A binder for this site on a bacterial DUF1844 domain-containing protein has to cover two kinds of surface at once. One is helical, with greasy methionine and phenylalanine side chains set among small polar ones. The other is loop, where prolines and branched hydrocarbons sit close to charged groups. The chemical problem is to bury the oily parts without crowding them or stranding a charge away from water.

The target sequence is: MAEEKDTTAAESSSGKKSDAQMAKDYEAAGKEAESVPLPKIDFSMFIFSLNSSVLVHLGILDDPATGEKTKNLAAAKQTIDILGMLEEKTRGNLTDQERDMLKHILYDLRMIYVKEVG

The starting design, a helical minibinder of 84 residues, is: DDDIKDDLRKRAKEVVKDLKDMLKPLMKAVEDDEDKKEVIKEMEDMLDDVEEVLKDPDATYLELLSVIHDIFTAIRKVLLILAQ

This is the structural model for those sequences.
């Protein structure tokens, strides 16, 4: 069923649940909570949202809170760096489509960032 | 390029459908709060506009990313309504 190795957690204190058991408890708690169902967000949609946020920080898209274009180059770089960290941390765990999409997005965002700094 | 845009459209349409399906129960949950009802109506209108962009085969990647931002804004507004 699960392919992930379950020995990655280090014991740090007494009474700690395994990661697998905590994940099950979290899912069970969520099902018991009464709420309006929210849409499920997959990896690709999450990456698209970070892509959009970079473009807002670069002043290419309007800030939805203000309706105005503003530049925050530090936030843009931070978000691009987060995408780079995600690419590295997910290496070997993405579908070919997800990996190729993330690589393409990172290249484009870095290129746009350099253009906007100049 | 075209593959990324097609993938974005497909996934975004599913999220928009889920958001629109939850607006009716959300409206019932806040039926006594006229301010929240107005926010929900504005979200429905915005999601209709988002659907038009997602259906447009000529939409640019920038236009598609703009509506992605609108979708996540709608998700955040739903969460704020539920938190109250």
């Amino acid at each position: 069923m699960a392919e992930e190795k379950d020995t990655t957690a280090a014991e740090s204190s007494s009474g700690k649940k395994s990661d697998a058991q905590m994940a099950k408890d979290y899912e069970a708690a969520g099902k018991e909570a009464e709420s309006v169902p929210l849409p499920k967000i997959d990896f690709s949609m999450f990456i698209f949202s970070l892509n959009s946020s970079v473009l807002v920080h670069l002043g290419i898209l309007d800030d939805p809170a203000t309706g105005e274009k503003t530049k925050n180059l530090a936030a843009a770089k931070q978000t691009i760096d987060i995408l780079g960290m995600l690419e590295e941390k997910t290496r070997g765990n993405l579908t070919d489509q997800e990996r190729d999409m993330l690589k393409h997005i990172l290249y484009d965002l870095r290129m746009i960032y350099v253009k906007e700094v100049g | 390029d075209d593959d990324i845009k097609d993938d974005l459209r497909k996934r975004a349409k599913e999220v928009v459908k889920d958001l629109k399906d939850m607006l009716k129960p959300l409206m019932k949950a806040v039926e006594d709060d006229e301010d929240k009802k107005e926010v929900i109506k504005e979200m429905e209108d915005m999601l209709d506009d988002v659907e038009e962009v997602l259906k447009d085969p000529d939409a640019t990647y920038l236009e598609l990313l703009s509506v992605i931002h609108d979708i996540f804004t709608a998700i955040r507004k739903v969460l704020l309504i539920l938190a109250q």

Every structure and outcome here is a computed prediction, untested by experiment. The binder meets the target with its first and third helices, and at each step a script makes one or more replacements in the best design so far.

The first step combines L8->Y, I68->M and I75->H, and the predicted verdict on binding is strongly unfavorable. In the starting design, the binder's L8 rests on the target's F48, I68 sits against the target's M45, F48 and S49, and I75 covers the target's P39. The variant cannot be placed reliably, so it has no new contacts to read. Disturbing three hydrophobic contacts together may be too much, but no one replacement can be blamed.

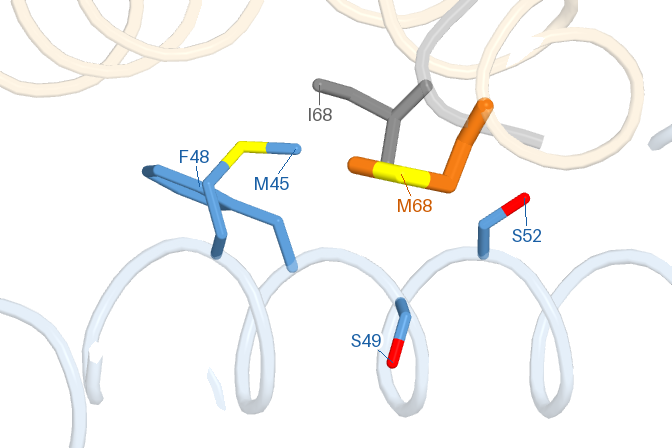
I68->M beside the target's M45, F48, S49 and S52, with the old side chain in gray, the new one in orange and target residues in blue. Throughout, dashed lines are the polar contacts of just the one model drawn; the text goes by what most predictions agree on, which may be fewer bonds.

For L8->W, R11->Y and H69->T together, the call is that predicted binding falls steeply. The binder's R11 forms a salt bridge with the target's D42, which tyrosine cannot do, and tryptophan puts far more bulk than leucine beside the target's F48. Threonine shortens the side chain facing the target's S52, V56 and P64. With no trustworthy model of the complex, these effects cannot be separated.

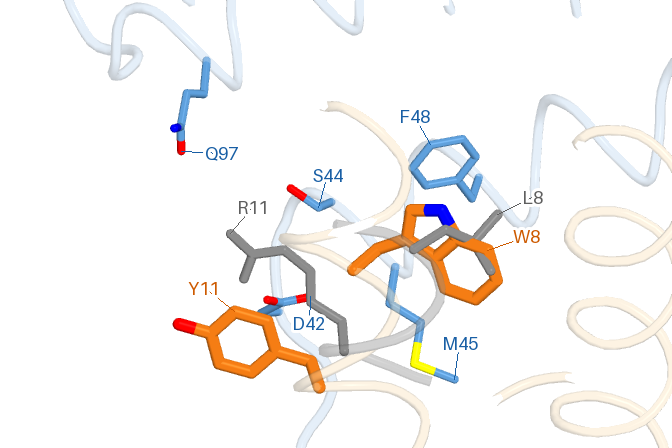
R11->Y and L8->W near the target's D42, S44, M45, F48 and Q97.

Between the starting design and a variant carrying D7->G, L26->I and Y61->F, the better predicted binder is the starting design, by a wide margin. The binder's D7 hydrogen-bonds to the target's Q97 and its Y61 to the target's N51, while L26 has no consistent partner. The replacements remove both hydrogen-bonding groups, and glycine tends to loosen a helix. Any of this could explain why the variant finds no dependable position on the target.

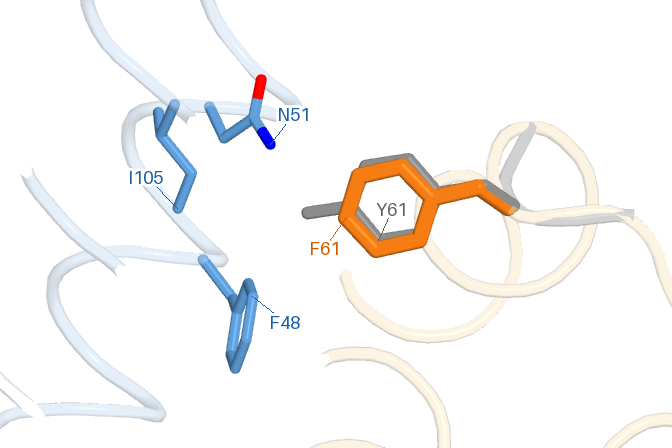
Y61->F with the target's F48, N51 and I105.

The next step evaluates L19->N alone, which badly hurts modeled binding. The binder's L19 lies against the target's P39, whose ring offers a small hydrocarbon surface. Asparagine is similar in size to leucine but polar, and it is less at home in a helix. The docking becomes uncertain, suggesting that this position needs a nonpolar side chain to cover the proline, support the binder's fold, or both.

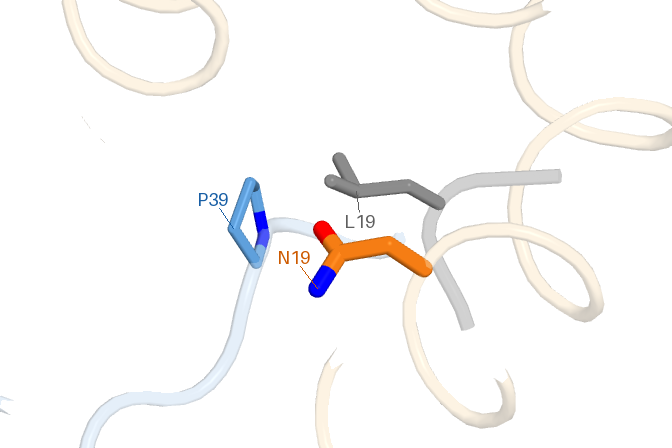
L19->N next to the target's P39.

In terms of predicted binding, I75->P is a long way backward. The binder's I75 meets the same target proline, P39, from the third helix. A proline there lacks the backbone NH that a helix uses for hydrogen bonding, so it probably distorts the helix as well as shrinking the contact. No convincing complex emerges, and the starting design remains the best design so far.

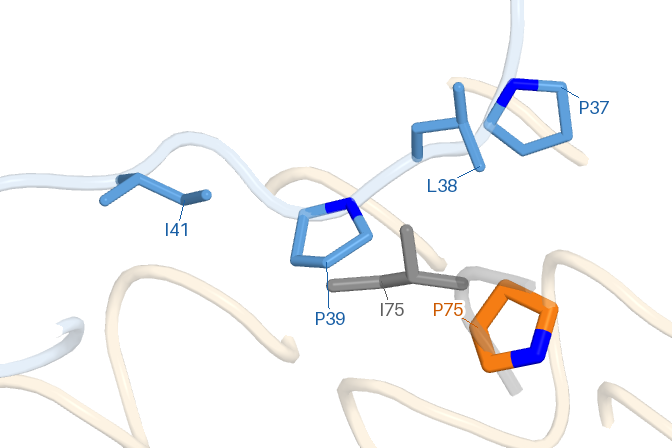
I75->P near the target's P37, L38, P39 and I41.

When H69->A is modeled, the complex is greatly stabilized. The binder's histidine touches the target's S52, V56 and P64, whereas alanine keeps only P64, and the binder's T73 now reaches that proline too. A likely reading is that the histidine ring is too bulky for this spot, and that a methyl group, which also suits a helix, lets the two surfaces settle together. A side chain with several contacts can still be in the way. A69 is carried forward.

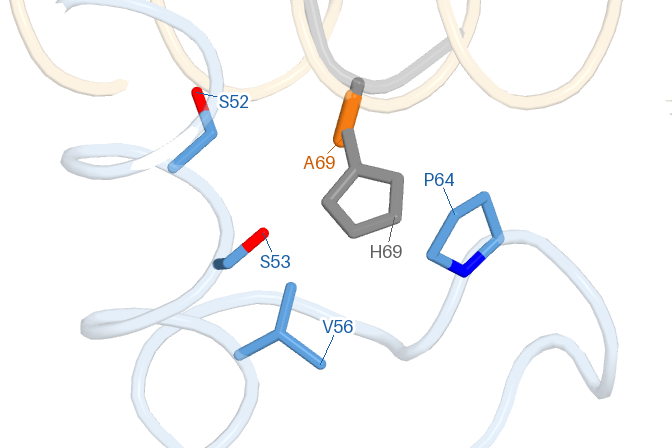
H69->A facing the target's S52, S53, V56 and P64.

Looking at L8->Y, M22->L and L26->W, the computed verdict is heavily unfavorable. The binder's flexible M22 lies along the target's V36 and L38, and the variant trades it for a branched side chain while adding aromatic rings at positions 8 and 26. The model can no longer settle on a binding arrangement. Every variant with an aromatic at binder position 8 has fared badly, though always in company, so that is only a suspicion.

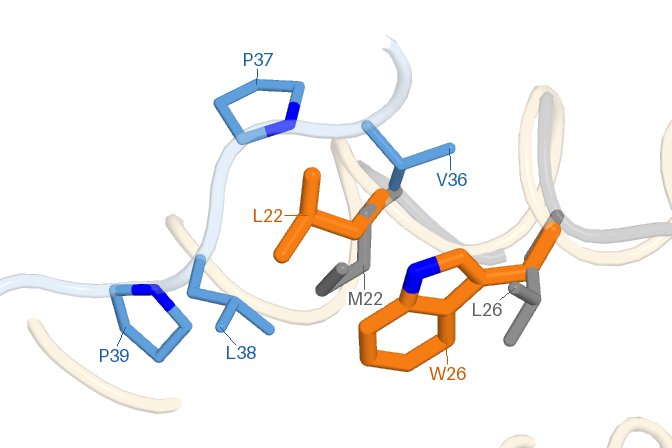
M22->L and L26->W, with the variant laid onto the earlier design's pose, near the target's V36, P37, L38 and P39.

The call for I4->N is that predicted binding is down. The binder's I4 sits against the target's F48 and H104, while asparagine only grazes F48 and M101. The hydrogen bond from the binder's Y61 to the target's N51 disappears as well. An amide is a poor cover for a phenyl ring, and loosening this end of the first helix seems to unsettle the neighboring contact.

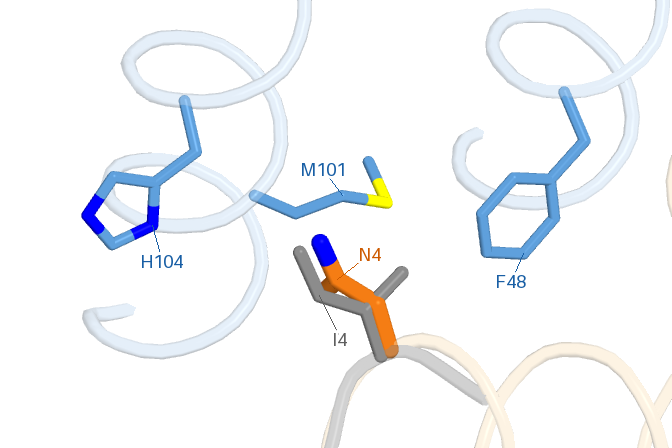
I4->N beside the target's F48, M101 and H104.

Of the best design so far and its D18->F variant, the former is expected to bind better. The binder's aspartate touches the target's P39, and phenylalanine spreads further, over P37, L38 and P39. But the binder's A12 loses the target's M45, and its V15 loses both I41 and M45. The ring appears to gain its hold on the loop by shifting the first helix off more valuable hydrophobic surface.

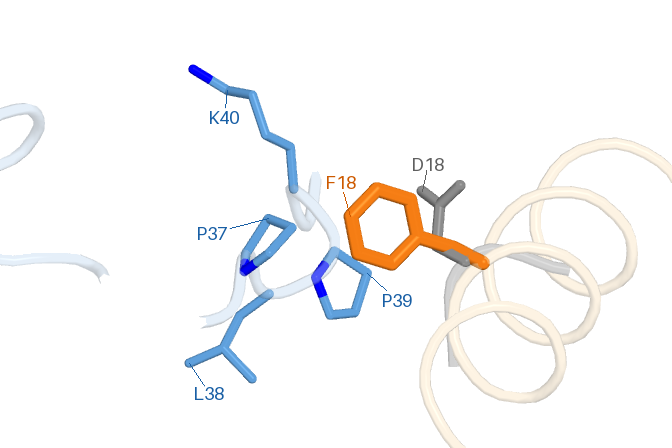
D18->F along the target's P37, L38, P39 and K40.

Evaluating A69->G shows that it neither helps nor hurts predicted binding. Glycine just brushes the target's S52 and P64, and the binder's L65 and T73 lose touch with the target's L55 and P64, respectively. That these losses cost so little suggests that the benefit of alanine comes mostly from removing histidine's bulk. The design keeps A69.

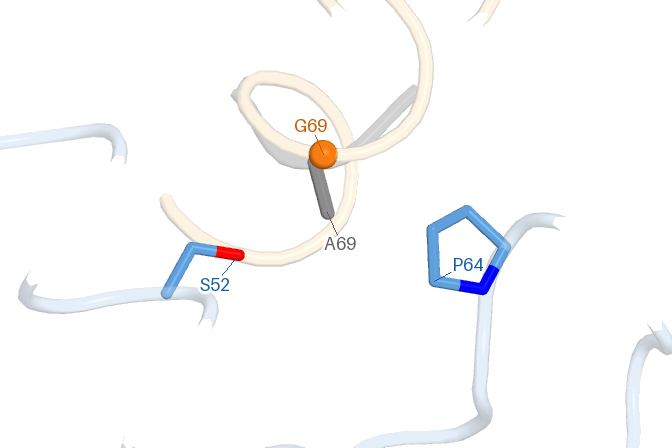
A69->G with the target's S52 and P64.

For modeled binding, the combination of D7->I, L26->I and A69->R is a setback. On the binder, I7 trades the hydrogen bond to the target's Q97 for nonpolar contact with F48 and Q97, and I26 skims the target's V36. Arginine reaches the target's S52, V56 and P64 and hydrogen-bonds to S53.

Elsewhere, the binder's I4 gains the target's M101 and its L65 moves from L55 to F48, while its R11 loses S44 and its T73 loses P64. Renewed crowding at position 69 would fit the histidine result, although the other replacements may contribute.

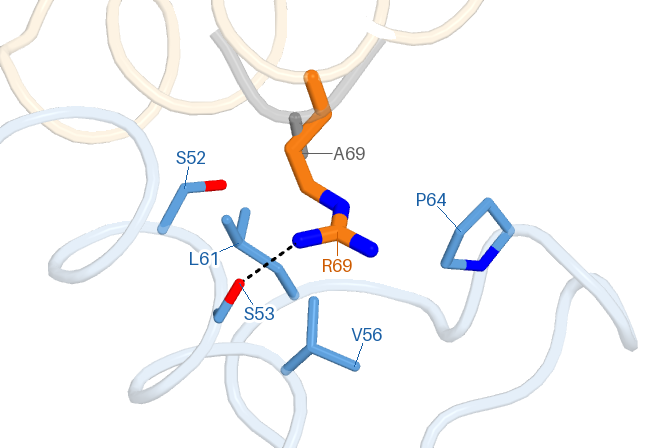
A69->R among the target's S52, S53, V56, L61 and P64.

With D1->E in the model, the stability of the complex is essentially unaffected. Both side chains are acidic, and from the binder's tip both make only glancing contact with the target's H104. An extra methylene at the edge of the interface has little to act on, and D1 stays.

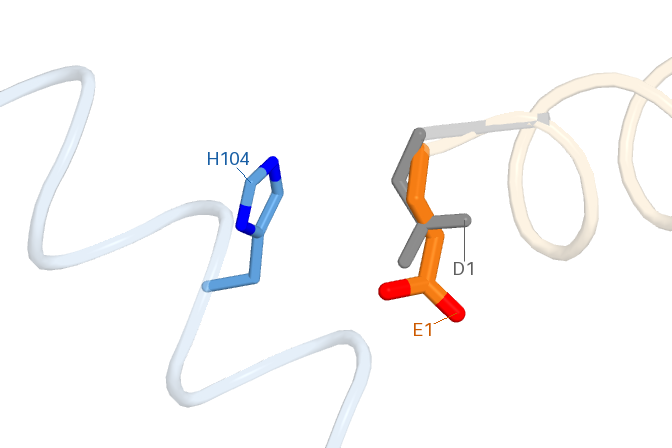
D1->E near the target's H104.

For T73->H, the predicted verdict is favorable. The binder's threonine touches the target's P64, and histidine keeps that contact while extending to the target's A65. Its flat ring plausibly covers more of this loop while leaving its polar nitrogens within reach of water. The residue that seemed too large at binder position 69 thus finds room one helical turn along, and H73 joins the best design so far.

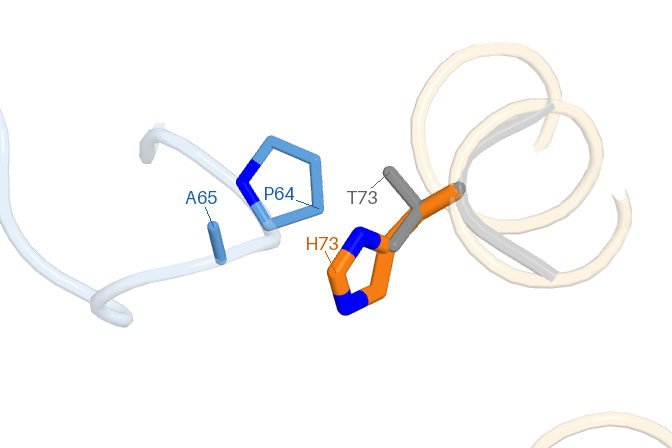
T73->H against the target's P64 and A65.

The call on R11->E is a drop in predicted binding. The binder's arginine lies against the target's D42, S44 and M45 and pairs its positive charge with D42. Glutamate keeps the M45 contact but puts a negative charge close to that aspartate. Exchanging a salt bridge for repulsion is the natural explanation, and the replacement is dropped.

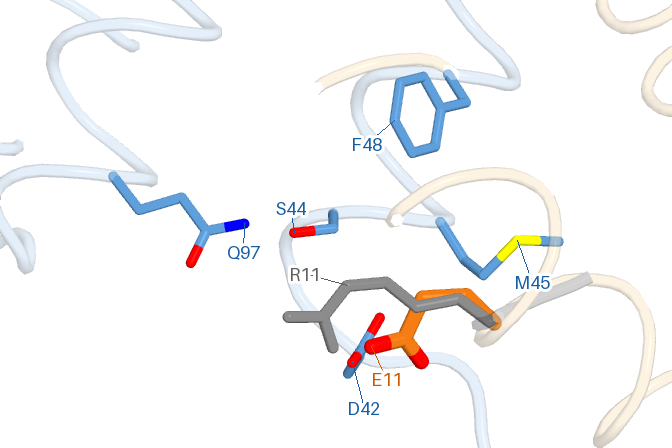
R11->E near the target's D42, S44, M45, F48 and Q97.

Between the best design so far and a variant with D7->L, R11->K and I68->V, the better predicted binder is the variant. The binder's L7 gives up the hydrogen bond to the target's Q97 and instead nestles against F48, Q97 and M101. K11 preserves the salt bridge to the target's D42 and the contact with M45, though it lets go of S44. V68 touches the same target residues as the larger isoleucine, namely M45, F48, S49 and S52, and the binder's Y61 now meets F48 as well.

Fuller burial of the target's F48 is a plausible source of the gain. Still, no replacement is isolated here, and isoleucine at position 7 reached F48 in a combination that fared worse. All three are carried forward together.

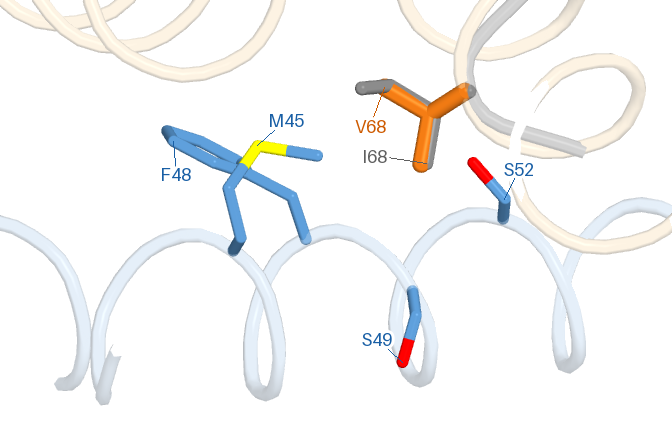
I68->V with the target's M45, F48, S49 and S52.

Evaluated alone, A12->S leaves predicted binding about where it was. The binder's alanine rests on the target's M45, which serine scarcely reaches. The binder's L26 picks up the target's V36, while its I4 loses M101 and I105 and its Y61 loses F48. The contacts do not explain why this comes out even, and A12 is retained.

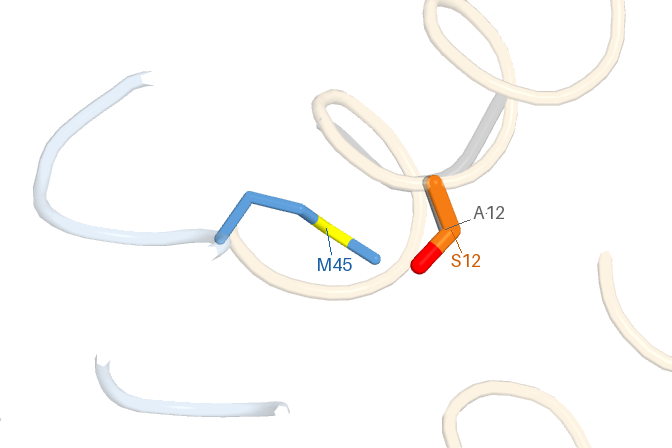
A12->S beside the target's M45.

In terms of computed binding, V78->I is neither a gain nor a loss. Valine and isoleucine at this binder position both lie just at the fringe of the target's L38. The added carbon apparently buries little more surface, so V78 remains.

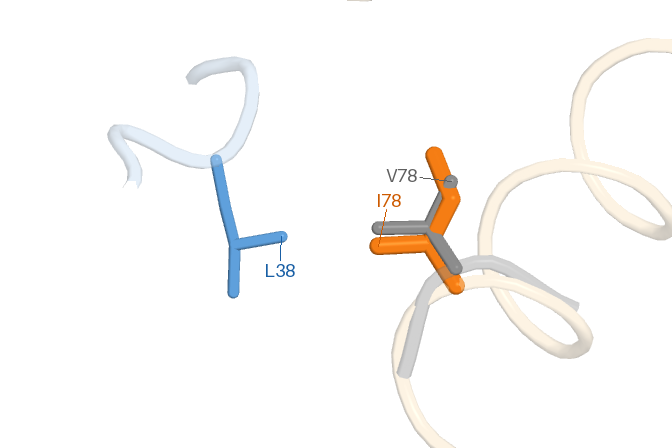
V78->I near the target's L38.

The best design overall carries D7->L, R11->K, I68->V, H69->A and T73->H. It is predicted to bind far better than the starting design, with a confidently modeled interface.

Its sequence is: DDDIKDLLRKKAKEVVKDLKDMLKPLMKAVEDDEDKKEVIKEMEDMLDDVEEVLKDPDATYLELLSVVADIFHAIRKVLLILAQ

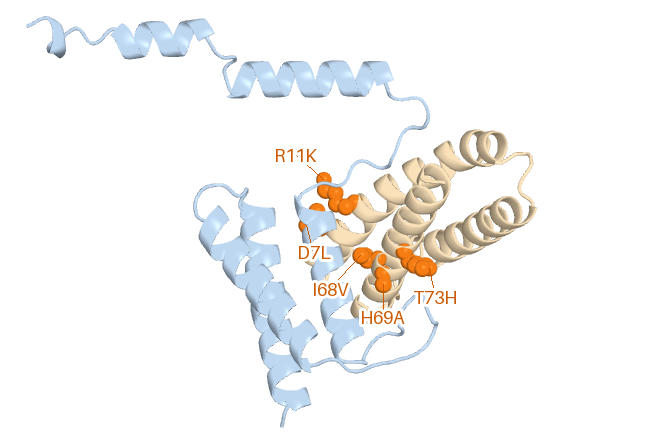
The whole final complex, with the target in pale blue, the binder in pale orange and the side chains that differ from the start as orange spheres.

The predictions favor a binder that covers the target's M45 and F48 with aliphatic side chains, supplied here by I4, L7, L8, A12, V15 and V68, with the rings of F72 and Y61 alongside. Along the target's loop from V36 to I41, they favor nonpolar, helix-friendly residues, with the binder's L19 and I75 against P39, and M22 and L79 against L38. Opposite the target's D42, they favor a positive charge at binder position 11, from arginine or lysine. Near the target's P64, they favor a small residue at binder position 69, alanine or glycine, and a histidine at 73 that reaches the target's A65. The design also keeps the hydrogen bond from its Y61 to the target's N51, though that bond is never tested alone.

The things to avoid, according to the same predictions, are asparagine at binder positions 4 and 19, an acid at 11, phenylalanine at 18, bulk at 69 and proline at 75. Aromatics at position 8 are suspect, but the evidence comes only from combined replacements. Conservative changes at the margins, at positions 1 and 78, are expected to make little difference.